Interviewer: The target is a KMT5A-like N-lysine methyltransferase from Dysidea avara, possibly just one domain: MMNTRGAKRSVSASSRSVMNLKREGYKSQSTLPQASRRSGRKCRSMLEKEKLDQWKEKVRLQENLPGLKVVEFEEKGRGVVSSYFIPRGSYVCEYCGKLLTREKALLKEREYESDATVGCYMYYFAFRGEKYCVDATEEDGTLGRLINHSRTFANLKSQGIEVDETPHLIFYATRDIKPEEELLYDYGDRSTASLRVHPWLKS

The starting binder is a nanobody: QVQLQESGGGLVQAGGSLRLSCVASGRISSSTQMVWFRQAPGKERKFVAAIYSSITNYAESVKGRFTISRDNAKNTVHLQMNSLKPEDTAVYYCHSLNLLNGDQYWGKGTQVTVSS

Predicted complex (target, then binder):
Amino acid sequence: MMNTRGAKRSVSASSRSVMNLKREGYKSQSTLPQASRRSGRKCRSMLEKEKLDQWKEKVRLQENLPGLKVVEFEEKGRGVVSSYFIPRGSYVCEYCGKLLTREKALLKEREYESDATVGCYMYYFAFRGEKYCVDATEEDGTLGRLINHSRTFANLKSQGIEVDETPHLIFYATRDIKPEEELLYDYGDRSTASLRVHPWLKS
Amino acid sequence: QVQLQESGGGLVQAGGSLRLSCVASGRISSSTQMVWFRQAPGKERKFVAAIYSSITNYAESVKGRFTISRDNAKNTVHLQMNSLKPEDTAVYYCHSLNLLNGDQYWGKGTQVTVSS
């Protein structure tokens, strides 16, 4: 048997030690309109809430989708693939790092620009009307920062969710993903500021 | 707590056919992917075929020869193996993965031996 317990293969064990740090500058505010309710929408709305609650628990446990693995590509370095088929809409993993307000992140990015050895791992996003960034510049053993770019072949999209009053950034599948297919997202989703620093992301 | 039991393995001549079955002891949810893997002696376990709802995926080496199907009423997954080749010789394992909660279960495996 591959699993000693027969339940879960845990790639995320190494990531649990880092990810629930208190986040500087976070404000929790809901901007979503109140949902209209009909019999069919009520059932669908309950299913969506159950899905979101499951995703929040995966974030709390730092639990990736089972079967994610790091692969070394000959000319582009590391990437992430899945051993399993991933249906569209599935939770995949979190983009882990230090949560900053947008203002603090812009200052930090200026520091990084002065050091040519530092890659770009700043993921800007908006959540409930506030602007944040996850700074994954420091390697922390998690997989989100290892996912490569493609505008044309992207199969993941990010989404902000709130877990224990803190915004988190997760990836979900935007289409079906075949076993051994590389996970890819469009780095332009991270912001216009990322495009100015890395003009190749426009291609 | 799901137990998976494979059956239908055996010895067959090249070009022949076998049908593997995997019976689950508990309900298989709609979020559960059922997968066949195989393992030849001294090699790592390799993906063969998967079914999730009505969506199927196959390893390139078996595409067009093998067909995975599911009978939800019987909690059973089948692997129809046609045009068998000696390189298909392996222990075949049934595997379930619930994509929402990560629960995984493995069967004990069933031996398939294809003689030339």

Where does it sit?

Designer: Mainly on target loops, around Tyr84, Phe85 and Pro87. Numbering runs sequentially along each chain, without an antibody scheme. The structures are modeled, so every effect on binding is a prediction rather than a measurement.

Interviewer: In the binder's CDR3 loop, Asn101 makes a backbone hydrogen bond to target Lys8, and Gly102 grazes Glu63 and Pro66. Is Asn101Thr + Gly102Phe predicted to strengthen or weaken binding?

Designer: Predicted to strengthen it greatly, so both mutations stay. The pose shifts: Phe102 nestles against target Lys58, Glu63, Asn64, Leu65, Pro66 and Tyr91, Thr101 makes a backbone hydrogen bond to Lys58, and binder Leu100 reaches Lys51. The ring probably fills space that glycine leaves empty, though this step cannot separate the mutations.

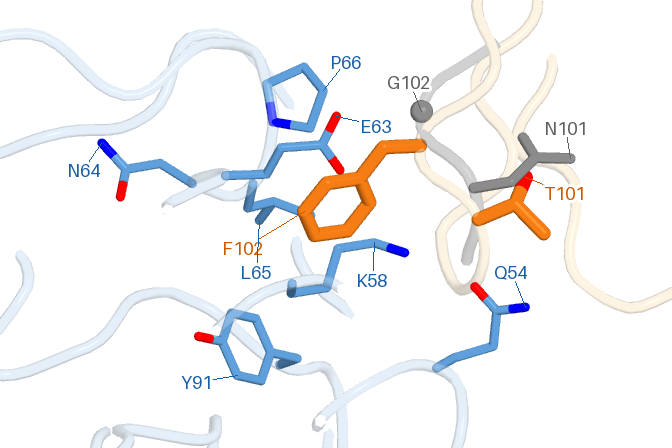
Asn101Thr + Gly102Phe near target Lys58, Pro66 and Tyr91, with old side chains gray, new ones orange and target residues blue. Throughout, dashed lines are the polar contacts of just the one model drawn; the discussion ignores those that don't recur across predictions.

Interviewer: With Thr101 bonded to target Lys58 and Phe102 in that patch, what happens if we go with Thr101Ile + Phe102Arg?

Designer: Predicted binding gets much weaker, and the pair is dropped. Ile101 has no stable partner, and Arg102 leaves the patch for a salt bridge with target Asp176, which apparently cannot repay the lost packing.

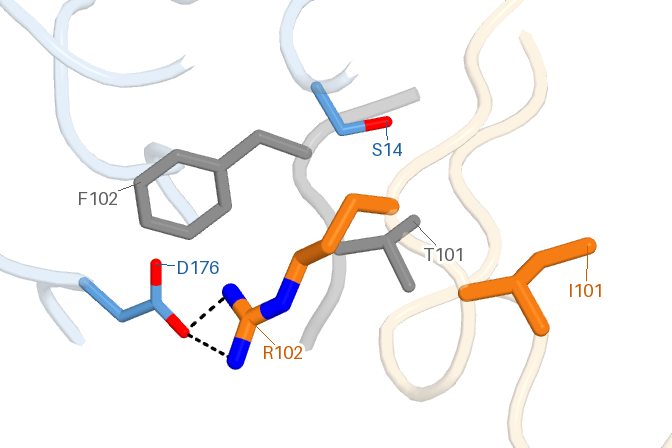
Thr101Ile + Phe102Arg near target Ser14 and Asp176, with the old binder overlaid on the new pose.

Interviewer: From those same Thr101 and Phe102 contacts, should we expect Thr101Asp + Phe102Leu to improve the binder?

Designer: No, expect a decline, so neither stays. Asp101 only brushes target Glu63, Leu102 retains just Glu63 and Pro66, and binder Leu100 loses Lys51 and Gln54 on the target's helix. Leucine is hydrophobic but may lack the ring's breadth.

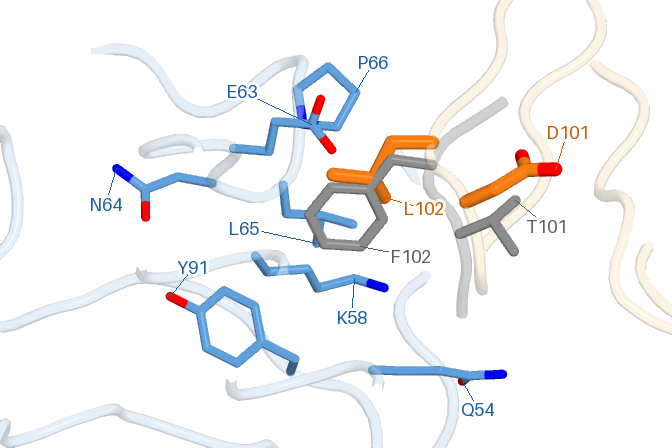
Thr101Asp + Phe102Leu near target Lys58, Glu63 and Pro66.

Interviewer: Binder Val35, in CDR1, touches target Tyr84, while Leu100 lies against Lys51 and Gln54. Would Val35Leu + Leu100Phe bind more weakly or more strongly than the best design so far?

Designer: More weakly, by prediction, so it is set aside. Leu35 still meets Tyr84, and Phe100 keeps Gln54 and a backbone hydrogen bond to Lys58 but loses Lys51. Either larger side chain could be a poorer fit.

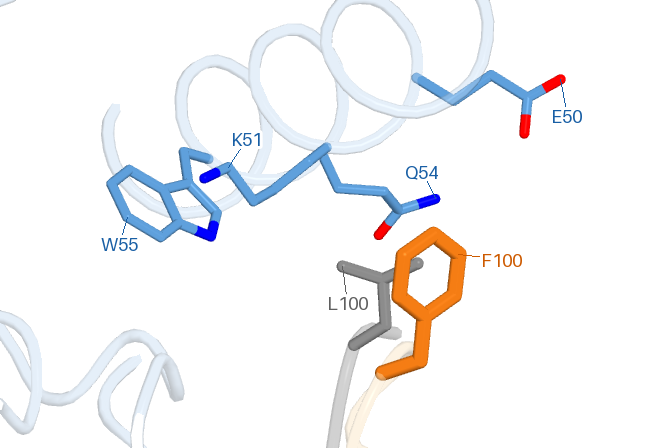
Leu100Phe near target Glu50, Lys51, Gln54 and Trp55.

Interviewer: Binder Leu99 touches target Pro87, while Gln104 touches Pro66 and hydrogen-bonds to Tyr84. Compared with the best design so far, does Leu99Met + Gln104Val improve binding?

Designer: Yes, predicted binding improves, and both carry forward. Met99 reaches target Leu65 as well as Pro87, while Val104 merely skims Ala7. Binder Leu100 gains target Glu50, and Thr101 gains Gln54. Flexible methionine may help the loop settle, but either mutation could be responsible.

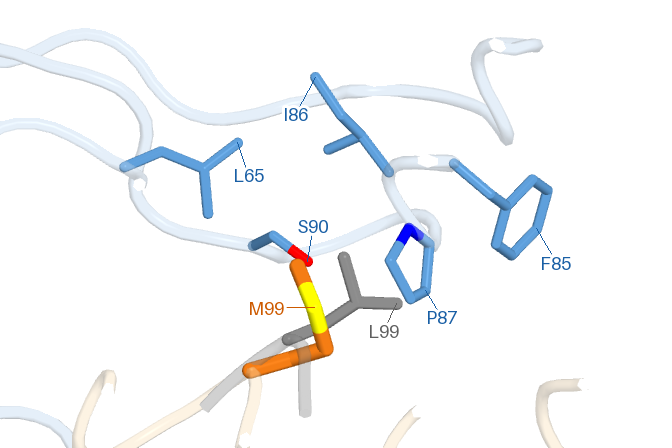
Leu99Met near target Leu65 and Pro87.

Interviewer: Binder Leu97 rests on target Pro66 and Tyr84, and Thr101 now on Gln54. Is Leu97Pro + Thr101Tyr predicted to strengthen or weaken binding?

Designer: Predicted to weaken it sharply, so both are discarded. The binder sits differently, with Pro97 touching only Tyr84 and Tyr101 hydrogen-bonding to target Glu50. Proline's constrained backbone or tyrosine's bulk may reshape CDR3.

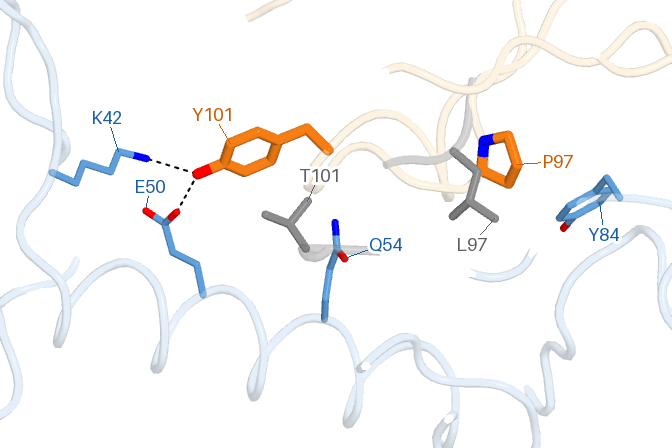
Leu97Pro + Thr101Tyr near target Glu50, Gln54 and Tyr84, with the old binder overlaid on the new pose.

Interviewer: In CDR2, Asn57 contacts target Phe85 and Pro179. What happens if we go with Asn57Val?

Designer: Predicted binding improves, and this joins the best design so far. Val57 touches just Phe85, and in the shifted pose Thr101 regains its backbone hydrogen bond to target Lys58. A nonpolar side chain probably suits the phenyl ring better than an amide does.

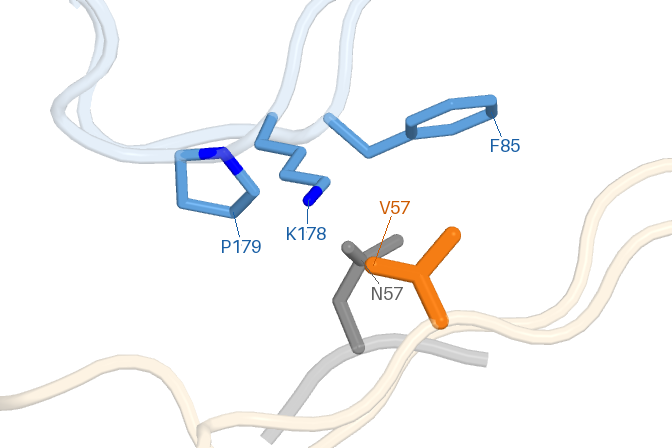
Asn57Val near target Phe85 and Pro179.

Interviewer: Binder Tyr52 lies against target Phe85 and Pro87, and Phe102 still covers the patch around Pro66. If we introduce Tyr52Lys + Phe102Leu, should we expect improvement?

Designer: No, expect a steep decline, and the pair is rejected. No reliable pose emerges, so contacts cannot explain it. Losing aromatic packing in both places is a plausible cause.

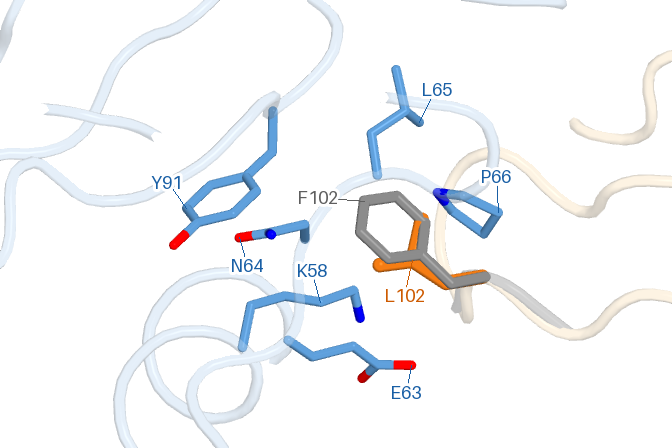
Phe102Leu near target Lys58, Pro66 and Tyr91, with the variant overlaid on the earlier pose.

Interviewer: Binder Ser54 has no lasting contact, and Ile55 touches target Phe85. Would Ser54Glu + Ile55Lys bind more weakly or more strongly?

Designer: Probably neither; the predictions are roughly equal, so nothing is adopted. Glu54 stays free, while Lys55 keeps Phe85 and forms a salt bridge with target Asp176. The attraction may only offset the cost of shedding water from the charges.

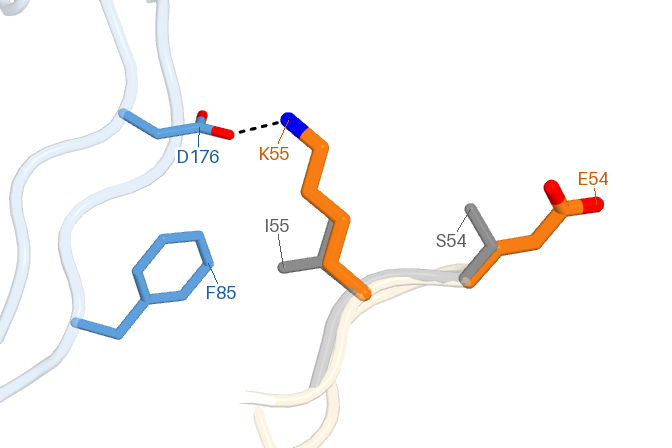
Ser54Glu + Ile55Lys near target Phe85 and Asp176, with the old binder overlaid on the new pose.

Interviewer: So Ile55 remains on target Phe85, and binder Asp103 has no regular partner. Does the Ile55Thr + Asp103Glu version have improved binding?

Designer: No, computed binding is on a par, and the design stays unchanged. Thr55 maintains the Phe85 contact, and Glu103 makes a salt bridge with target Arg9. Position 55 seems tolerant, and another charge pair brings no evident gain.

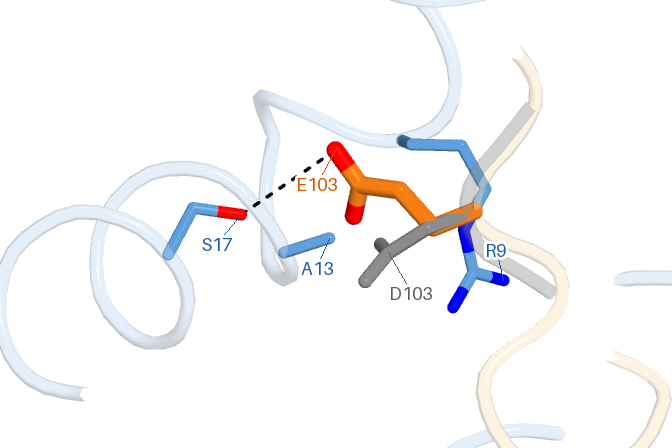
Asp103Glu near target Arg9, with the old binder overlaid on the new pose.

Interviewer: Binder Leu97 spans target Pro66 and Tyr84, and Thr101 has its backbone bond to Lys58. Is Leu97Tyr + Thr101Phe predicted to strengthen or weaken binding?

Designer: Predicted to weaken it greatly, so neither is kept. Tyr97 adds target Leu65, but Phe101 finds no stable contact. Binder Val35 loses Tyr84, and Leu100 loses Lys51 and Gln54. The extra bulk may push neighboring residues out of place.

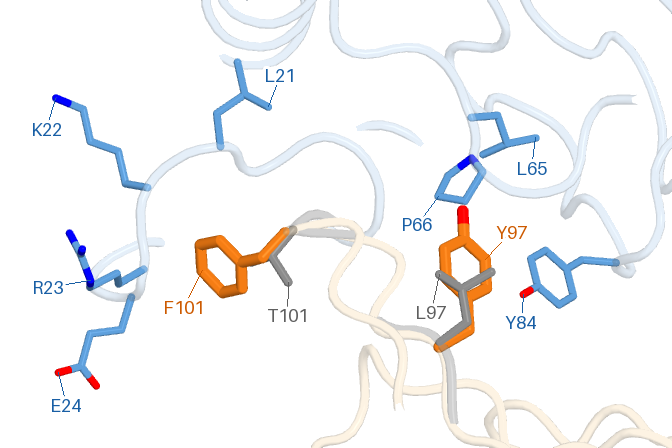
Leu97Tyr + Thr101Phe near target Leu65, Pro66 and Tyr84, with the old binder overlaid on the new pose.

Interviewer: In the best design so far, Val104 touches target Pro66. What happens with Val104Pro?

Designer: Nothing really; predicted binding is roughly unchanged, and valine stays. The Pro66 contact disappears, as does Thr101's backbone bond to target Lys58, suggesting that neither is essential.

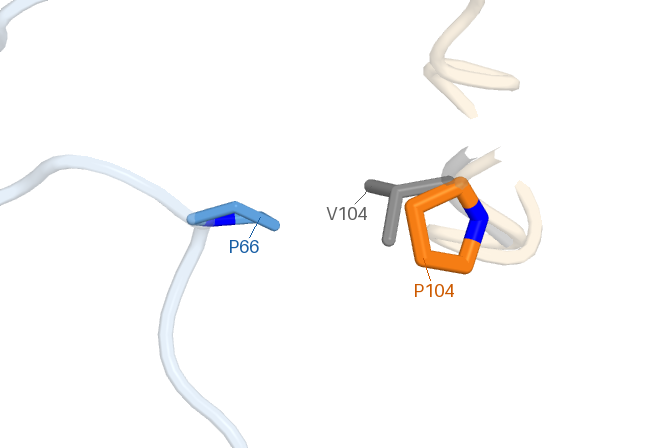
Val104Pro near target Pro66.

Interviewer: Binder Tyr52 meets target Phe85 and Pro87, and Leu97 meets Pro66 and Tyr84. Should we expect Tyr52Phe + Leu97Gly to improve the binder?

Designer: No, expect a large decline, so both are dropped. Phe52 preserves tyrosine's contacts, but Gly97 hardly reaches Tyr84. Binder Val35 loses Tyr84, and Thr101 its Lys58 bond. Removing leucine's packing seems the likelier cause, though it is not tested alone.

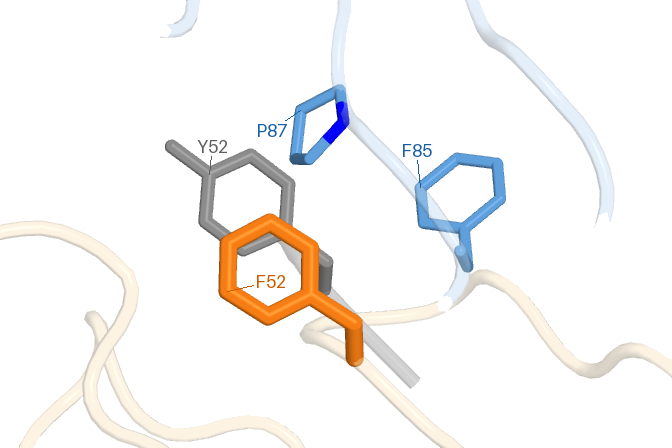
Tyr52Phe near target Phe85 and Pro87.

Interviewer: Binder Val35 sits against target Tyr84, while Tyr105 has no consistent contact. Would Val35Ile + Tyr105Phe bind more weakly or more strongly?

Designer: Probably neither; modeled binding is about equal, so the pair is not retained. Ile35 still touches Tyr84, and Phe105 remains unengaged. There appears to be room for an extra carbon at 35, with no clear reward.

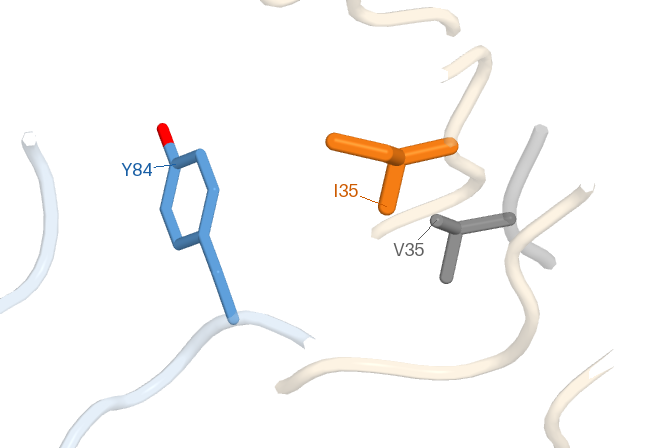
Val35Ile near target Tyr84.

Interviewer: Binder Ile55 contacts target Phe85, and Asn98 lacks a steady partner. Compared with the best design so far, does Ile55Lys + Asn98Asp improve binding?

Designer: No, predicted binding is on a par, and neither carries forward. Lys55 trades Phe85 for a salt bridge with target Asp176, apparently an even exchange, while Asp98 stays free.

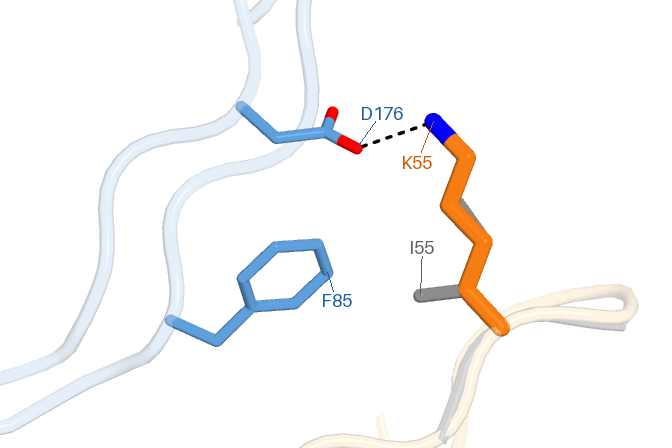
Ile55Lys near target Phe85 and Asp176.

Interviewer: Which design is best overall?

Designer: The one carrying Asn57Val + Leu99Met + Asn101Thr + Gly102Phe + Gln104Val. It is predicted to bind far better than the start, with a confidently modeled interface: QVQLQESGGGLVQAGGSLRLSCVASGRISSSTQMVWFRQAPGKERKFVAAIYSSITVYAESVKGRFTISRDNAKNTVHLQMNSLKPEDTAVYYCHSLNMLTFDVYWGKGTQVTVSS

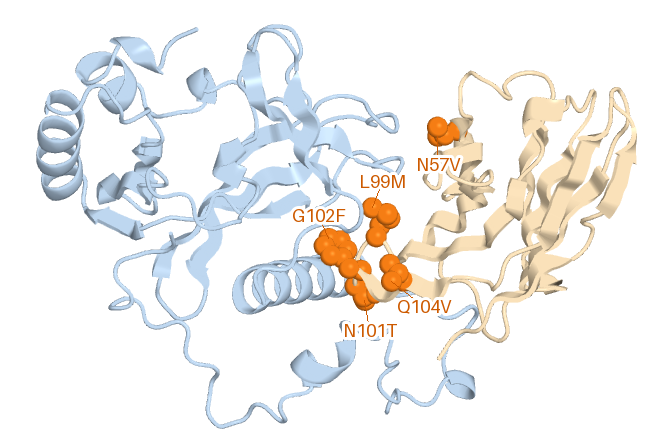
The whole final complex, with the target pale blue, the binder pale orange and side chains that differ from the start as orange spheres.

Interviewer: What does this target want from a binder?

Designer: The predictions favor well-fitted, largely nonpolar packing. Binder Val35, Phe37, His95 and Leu97 surround target Tyr84, with His95 adding a hydrogen bond. Around target Phe85 and Pro87, they favor an aromatic at binder position 52, valine at 57 and possibly methionine at 99, while Gln33 hydrogen-bonds to Phe85's backbone. In CDR3, they favor leucine at 97, Leu100 and a small Thr101 against the target's helix, and a broad ring at 102 for the patch around target Pro66.

They disfavor variants that replace Phe102, put glycine, proline or tyrosine at 97, or enlarge 100 or 101, although all that evidence comes from paired mutations. Binder positions 54, 55, 98, 103, 104 and 105 look more forgiving, but no variant with an added salt bridge brings a predicted gain.